Interviewer: The starting design is a 113-residue nanobody against an ester cyclase from Pseudomonadota.

Target: MPTLQDVYLACLDCLNRQAFDELGTFVDDTVEHNGRPFGLSGYRDMLVNDFADIPDLRFEADILVSDANRIAARLSFDCTPKAAFMGLPVNGRKVQFCEHVFYEFGHNKIRRVWSVIDKAAIEHPLG

Starting binder: DVQLVESGGGLVQPGGSLRLSCAASESYFSGYMAAWYRQGPGEQRELVAVILLSGRTNYADSVKGRFTISRDNAKNMVYLLMSNLRPEDTAVYYCNRNRFGPWGQGTQVTVSS

Modelled complex:
Amino acid sequence: MPTLQDVYLACLDCLNRQAFDELGTFVDDTVEHNGRPFGLSGYRDMLVNDFADIPDLRFEADILVSDANRIAARLSFDCTPKAAFMGLPVNGRKVQFCEHVFYEFGHNKIRRVWSVIDKAAIEHPLG
Amino acid sequence: DVQLVESGGGLVQPGGSLRLSCAASESYFSGYMAAWYRQGPGEQRELVAVILLSGRTNYADSVKGRFTISRDNAKNMVYLLMSNLRPEDTAVYYCNRNRFGPWGQGTQVTVSS
Repeated sequence: MPTLQDVYLACLDCLNRQAFDELGTFVDDTVEHNGRPFGLSGYRDMLVNDFADIPDLRFEADILVSDANRIAARLSFDCTPKAAFMGLPVNGRKVQFCEHVFYEFGHNKIRRVWSVIDKAAIEHPLG
Repeated sequence: DVQLVESGGGLVQPGGSLRLSCAASESYFSGYMAAWYRQGPGEQRELVAVILLSGRTNYADSVKGRFTISRDNAKNMVYLLMSNLRPEDTAVYYCNRNRFGPWGQGTQVTVSS
């Protein structure tokens, strides 16, 4: 039987394939993101927007920690934003940054997400 | 590059109202969710209101019932109607599609008696 981490990695693969029609396999209909009850459709919309802003976005897990129903992950990104990224002038260059995220699962689906983007890693190299 | 221009901020007394506007270059909002964020003094930028593709809206608890997000896709505009304003609503307000896009200069809202 797949572990919770195996389920999460399959979810990341789904995101990296931009297979948004399959997202309901991994994300609960009532999902909350940073305290907002986006639901599956709102969560899908958020990810569609992410890839629209950064077409080569790719979710890679550096660190995974889990218990019975939660995952904490450090995700790393190496990608090329189409425009200014989070207000920073990236001038068509690849940027590297991390996301620190906690997930709560119910019935092997994501129910709640708490996410923080480590913007400082981008600001430092850009000056 | 996409340009975002927020406007409609100002100084207002508690209990007052303001209507914020966001103009985007290109068709930045058409076909995507839109959002308003705010950043108070010494604080991190926080999500305030979201309008989804379906037209559904979502708000931070601190503004629910007082703020209304809306959009005009034909004009590529997003709006935030703010009523019953409180001193804690004082912040620079920003529009965007999501968390990764470019940011405009924002529009200052100051609620002070």

How does it sit on the target?

Designer: It has no placement that can be trusted. All structures and binding effects here are computed, not measured. Numbering runs sequentially along each chain, without an antibody scheme. Each mutant is built on the parent, the best design so far.

Interviewer: True or false: the mutant with R56F, R99N and F100K binds less tightly than the parent.

Designer: True, it is predicted to bind less tightly. It removes arginines from CDR2 and CDR3 and replaces a CDR3 aromatic ring with a charge. Neither design has a reliable pose, so contacts cannot explain the decline.

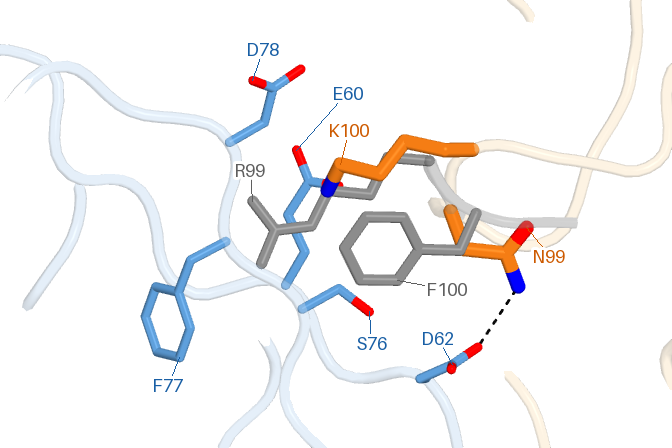
F100K and R99N near target Glu60, Asp62 and Phe77, with the old binder laid onto the new pose, old side chains gray, new ones orange and target residues blue. Throughout, dashed lines are the polar contacts of just the one model drawn; the text goes by what most predictions agree on, which may be fewer bonds.

Interviewer: Tell me plainly whether S54D helps or harms binding.

Designer: It helps, in the prediction, and is carried forward. The binder now has a defined pose, with Asp54 in CDR2 hydrogen bonding to target Ser41. A carboxylate is a good acceptor for a hydroxyl, which may help settle the loop.

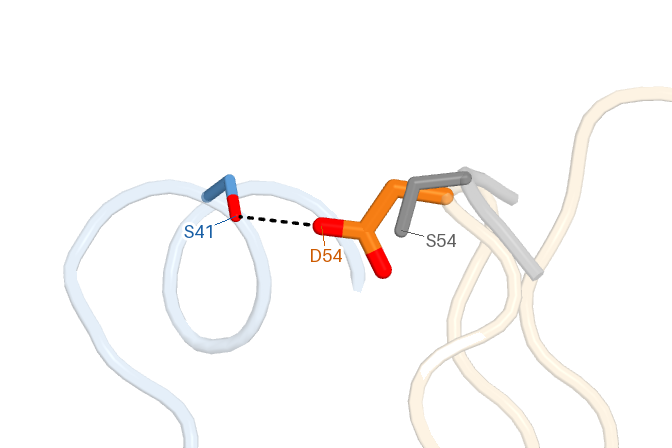
S54D beside target Ser41.

Interviewer: True or false: Y32R would outperform the parent.

Designer: True, it is expected to, and it becomes the parent. In CDR1, Tyr32 lies against target Val48, Asn49 and Ala52, whereas Arg32 keeps only Asn49. Binder Phe100 also loses target Met86. The contacts don't explain the gain, though a positive charge may suit this acidic helix.

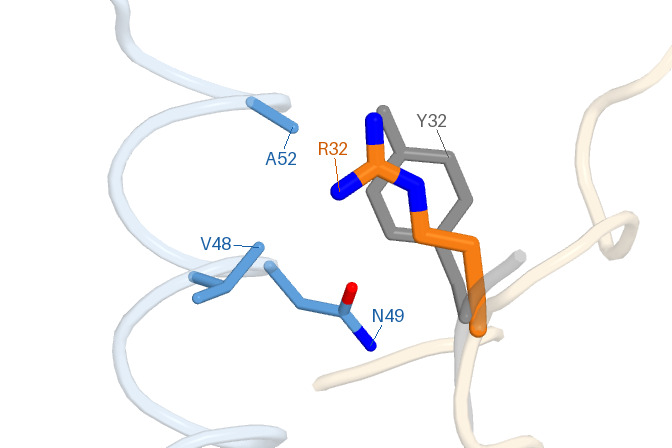
Y32R with target Val48, Asn49 and Ala52.

Interviewer: Does G101D improve complementarity at the interface?

Designer: No, predicted binding worsens sharply. The backbone of Gly101 in CDR3 hydrogen bonds to target Asp53, and the mutant has no dependable pose. Aspartate may crowd the turn, restrict its shape or repel that acid.

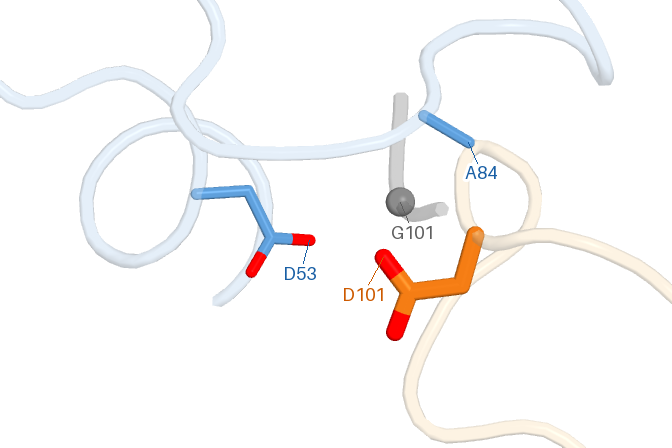
G101D near target Asp53 and Ala84.

Interviewer: Compared with the parent, does N98Q have improved binding?

Designer: No, modelled binding declines. Asn98 in CDR3 hydrogen bonds to target Asp50 and the Met46 backbone, and rests against Asn49. Gln98 only grazes target Phe38 and Met46, so the extra methylene probably carries the amide past its partners. New packing by binder Arg99 and Phe100 does not compensate.

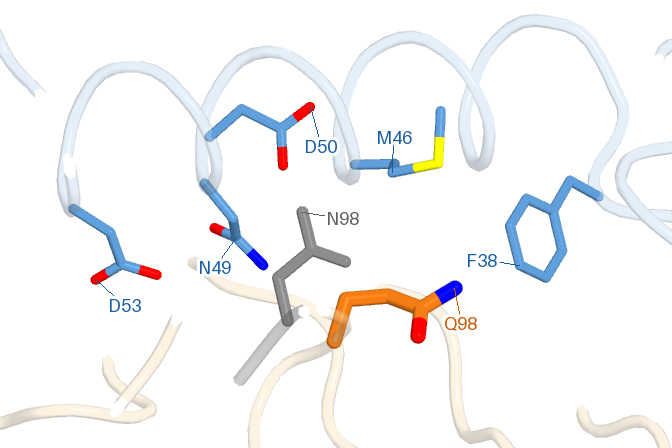
N98Q among target Phe38, Met46, Asn49 and Asp50.

Interviewer: True or false: combining R97P, R99N and P102M gives weaker binding than the parent.

Designer: True, it is predicted to be much weaker. In CDR3, Pro97 keeps a backbone hydrogen bond to target Asn49 but loses the salt bridge to Asp53. Binder Asn99 trades salt bridges with target Asp50 and Glu99 for packing on Met46 and a backbone bond to Asp50. Binder Met102 merely brushes target Ala83, where proline packs. Lost charge pairing may matter, but no change is isolated.

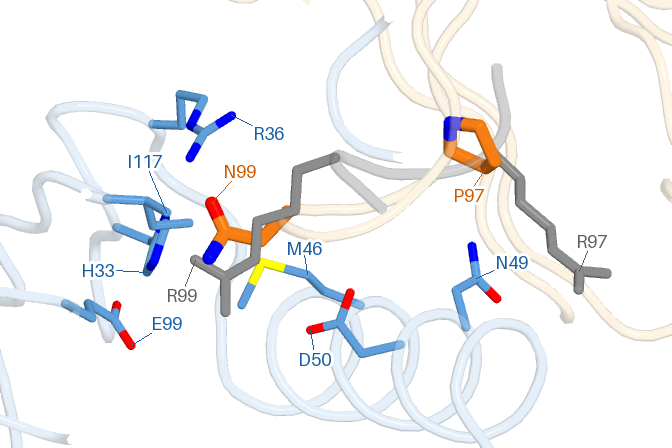
R99N and R97P with target Met46, Asn49, Asp50 and Glu99.

Interviewer: Do L52A, R99T and F100M together help or harm?

Designer: They harm predicted binding greatly, leaving no clear pose. In the parent, Leu52 in CDR2 covers target Phe38 and Gly42, binder Arg99 makes its salt bridges, and binder Phe100 nestles among target Ile54, Leu57, Phe85, Phe97 and Ile117. Methionine may fill that greasy pocket less well, though any of the changes could be responsible.

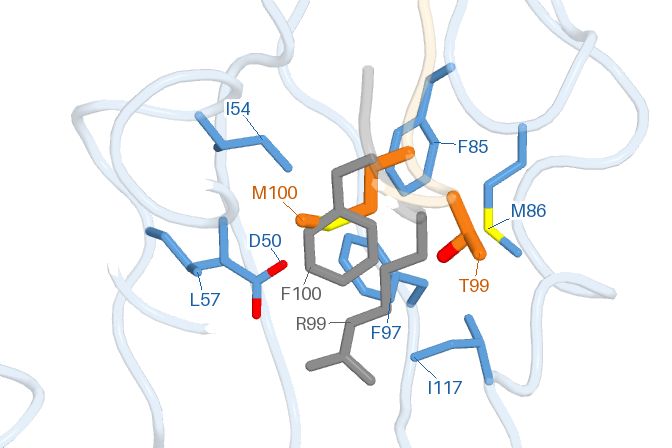
F100M and R99T, laid onto the parent's pose, near target Asp50, Ile54, Phe85 and Phe97.

Interviewer: True or false: the L53G, R56T and G101L mutant would outperform the parent.

Designer: False, it is expected to fall far short, and its placement is uncertain. The parent's Leu53 lies on target Asp45, while its Arg56 hydrogen bonds to target Ser41 and the backbones of Pro37 and Phe38. Glycine offers no side chain to pack, threonine lacks arginine's reach, and leucine may crowd CDR3. Their shares cannot be separated.

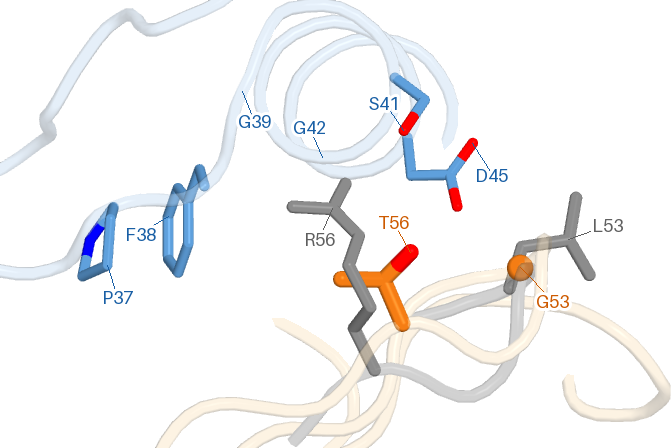
R56T and L53G beside target Pro37, Phe38, Ser41 and Asp45.

Interviewer: Do M33L, N58T and R99Y improve the fit?

Designer: No, computed binding worsens greatly, with no settled pose. In the parent, Met33 in CDR1 touches target Phe38, Asp45 and Met46, and Asn58 in CDR2 touches target Pro37. Branched replacements may fit there less easily, and tyrosine cannot supply the charge of binder Arg99.

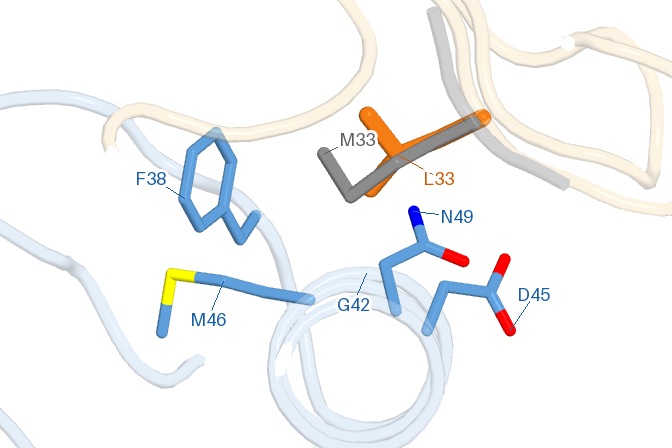
M33L with target Phe38, Asp45 and Met46.

Interviewer: Against the parent, does G101A bind better?

Designer: No, predicted binding drops steeply. The parent's backbone bond to target Asp53 gives way to an unreliable pose. Since a neutral methyl group fares badly too, the earlier aspartate's charge is unlikely to be the whole story. This position probably needs glycine's small size or backbone freedom.

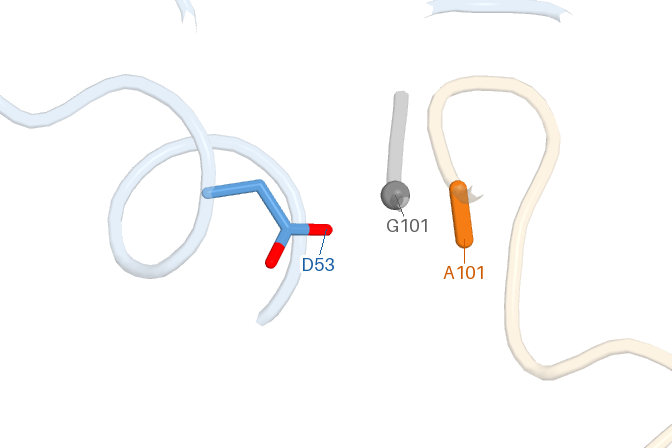
G101A beside target Asp53.

Interviewer: True or false: N98K binds less tightly than the parent.

Designer: True, far less tightly in the prediction, and no convincing pose remains. Lysine might seem a natural partner for target Asp50, but it removes the short amide that bonds there and to the Met46 backbone. As with glutamine, the side chain may simply be too long.

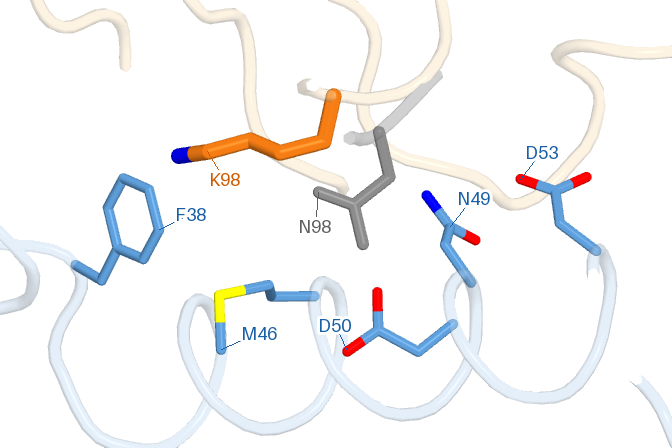
N98K, laid onto the parent's pose, near target Met46, Asn49, Asp50 and Asp53.

Interviewer: Tell me whether L53N, F100M and P102Q help or harm.

Designer: They harm modelled binding severely, and the mutant cannot be placed reliably. The parent's Leu53 meets target Asp45, its Phe100 fills the hydrophobic pocket, and its Pro102 rests on target Ala83. Losing this nonpolar packing is a plausible cause, though F100M again comes with other changes.

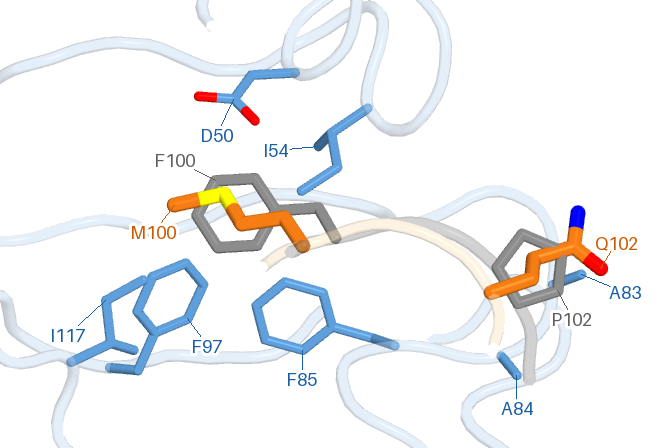
F100M and P102Q near target Ile54, Ala83, Phe85 and Phe97.

Interviewer: True or false: S30V, L53R and N58E together would outperform the parent.

Designer: True, they are predicted to, and all are carried forward. Binder position 30 makes no lasting contact either way. Binder Arg53 keeps leucine's packing and backbone bond with target Asp45, while binder Glu58 touches target Arg36 as well as Pro37. Both put opposite charges near each other, which may help, though neither forms a salt bridge. Elsewhere, binder Trp103 gains a backbone bond with target Ala84, binder Arg97 is no longer near the like charge of target Lys82, and binder Gly101 loses its bond to target Asp53.

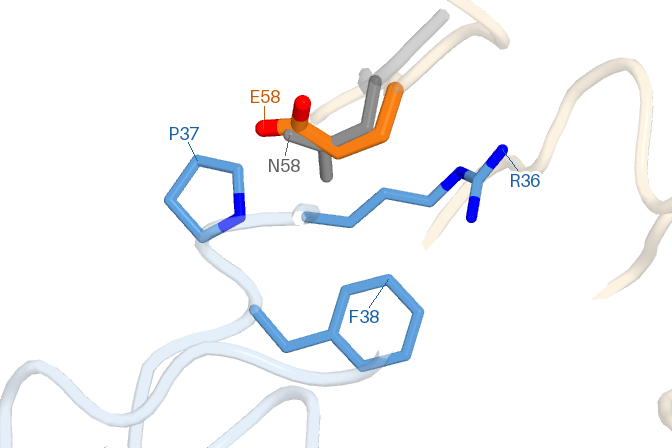
N58E with target Arg36, Pro37 and Phe38.

Interviewer: Do L52V, N98E and P102D improve complementarity?

Designer: No, predicted binding is much worse, without a credible pose. Valine shortens the side chain lying on target Phe38 and Gly42. Glutamate replaces the amide bonded to target Asp50, and aspartate replaces a proline that skims target Asp53. Adding acids beside acids plausibly causes repulsion.

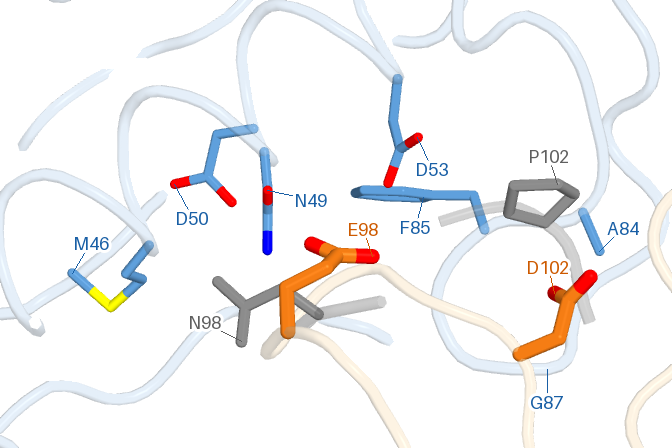
N98E and P102D near target Met46, Asp50, Asp53 and Ala84.

Interviewer: Compared with the parent, is binding improved by V50Y, E58Q and F100K?

Designer: No, computed binding falls a long way, and the pose becomes uncertain. Tyrosine may be too bulky where binder Val50 meets target Phe38, and glutamine removes the charge beside target Arg36. Lysine would put a charge into the hydrophobic pocket, which is usually costly.

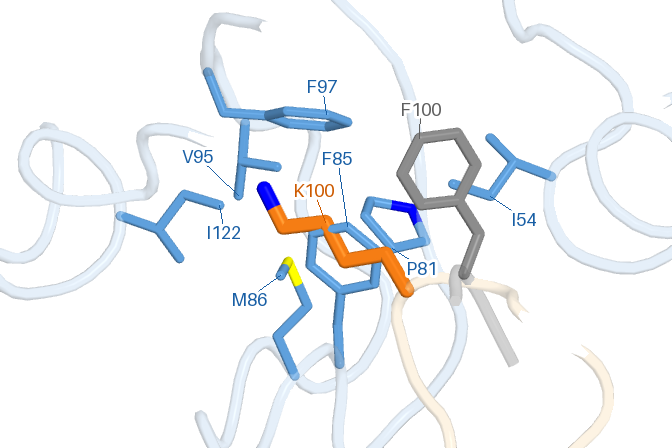
F100K, laid onto the parent's pose, among target Ile54, Phe85, Met86 and Phe97.

Interviewer: True or false: the A34V, E58N and R99N mutant binds less tightly than the parent.

Designer: False; it is predicted to bind more tightly and becomes the parent. Binder position 34 has no stable contact before or after, and the restored Asn58 touches only target Pro37. Binder Asn99 gives up the salt bridges to target Asp50 and Glu99 and just grazes Ile117.

Meanwhile, binder Asp1 reaches target Ala83 and Ala84, binder Asn98 bonds to target Asp53, and binder Phe100 now pairs backbone to backbone with target Met86. This rearrangement may outweigh the losses, but no single change can take the credit.

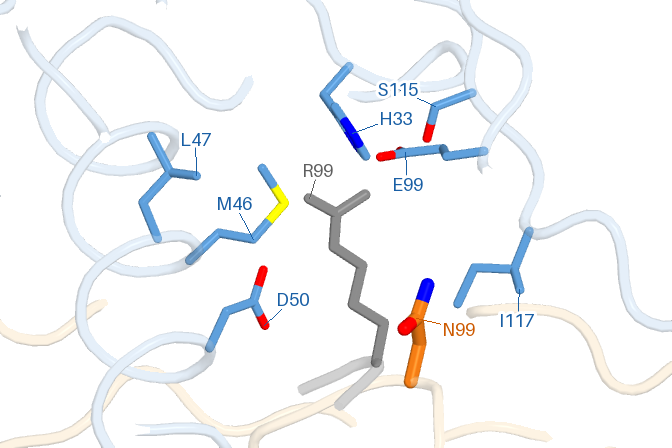
R99N with target Asp50, Glu99, Ser115 and Ile117.

Interviewer: Plainly, do Y28Q, L52F and F100S help or harm?

Designer: They do great harm to predicted binding, and no firm pose emerges. The parent's Tyr28 in CDR1 hardly reaches target Asp53, and its Leu52 sits against target Gly42, where a ring may not fit. Serine removes the ring lying on target Ile54, Phe85 and Met86, a likely contributor.

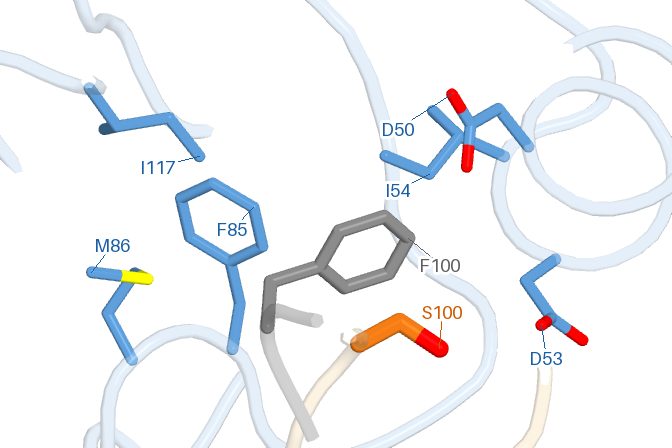
F100S, laid onto the parent's pose, near target Ile54, Phe85 and Met86.

Interviewer: True or false: M33Y, N58L and P102W would outperform the parent.

Designer: False, the mutant is expected to underperform badly, with its placement unresolved. The parent's Met33 lies against target Asp45 and Met46, its Asn58 against target Pro37, and its Pro102 against target Ala83. The large aromatic replacements may overfill these close contacts.

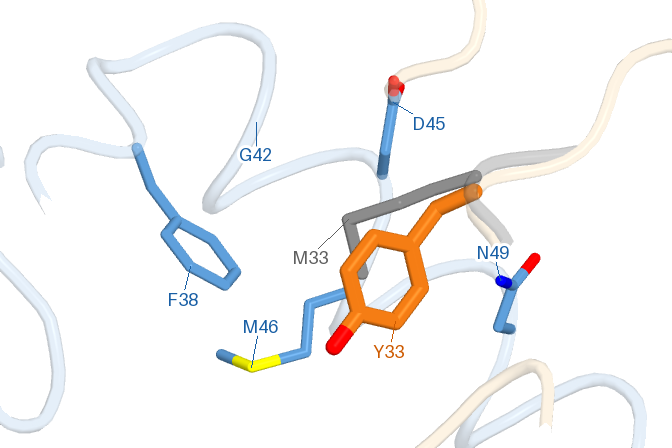
M33Y beside target Phe38, Asp45, Met46 and Asn49.

Interviewer: Which design is best overall?

Designer: The one carrying S30V, Y32R, A34V, L53R, S54D and R99N. It is predicted to bind far better than the start, with a confidently modelled interface.

Final binder: DVQLVESGGGLVQPGGSLRLSCAASESYFVGRMVAWYRQGPGEQRELVAVILRDGRTNYADSVKGRFTISRDNAKNMVYLLMSNLRPEDTAVYYCNRNNFGPWGQGTQVTVSS

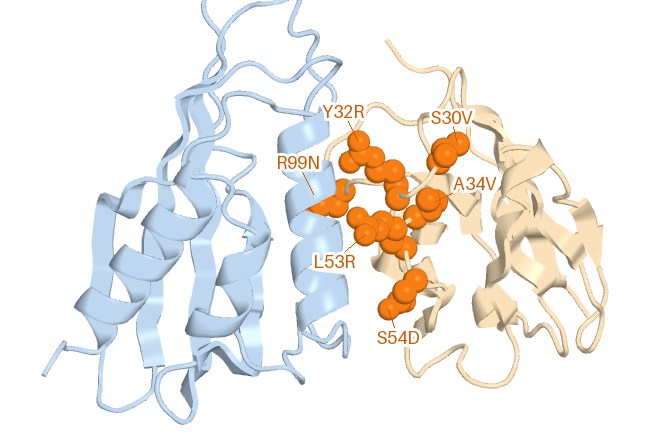
The final complex, with the target pale blue, the binder pale orange and side chains that differ from the start as orange spheres.

Interviewer: What does this target want from a binder?

Designer: The predictions favor a close fit along the target's acidic helix, from Ser41 to Asp53. Binder Arg32, Met33, Leu52, Arg53 and Arg56 line it, Arg97 supplies a salt bridge, and Asn98 supplies a short hydrogen-bonding amide. On one side, binder Leu47, Val50 and Asn58 meet target Arg36 to Phe38. On the other, binder Asp1, Pro102 and the aromatic Phe100 meet target Ala83 to Met86.

Single changes favor aspartate at binder position 54, although its Ser41 bond does not persist, along with arginine at 32, asparagine at 98 and glycine at 101. The salt bridges at 99 appear dispensable in a suitable combination.

The predictions disfavor longer side chains at 98 and even a methyl group at 101. Less certainly, because the evidence comes from combined changes, they also disfavor replacing Phe100, resizing Leu52, putting large rings at 33, 50 or 102, and adding acids to CDR3 beside target Asp50 and Asp53.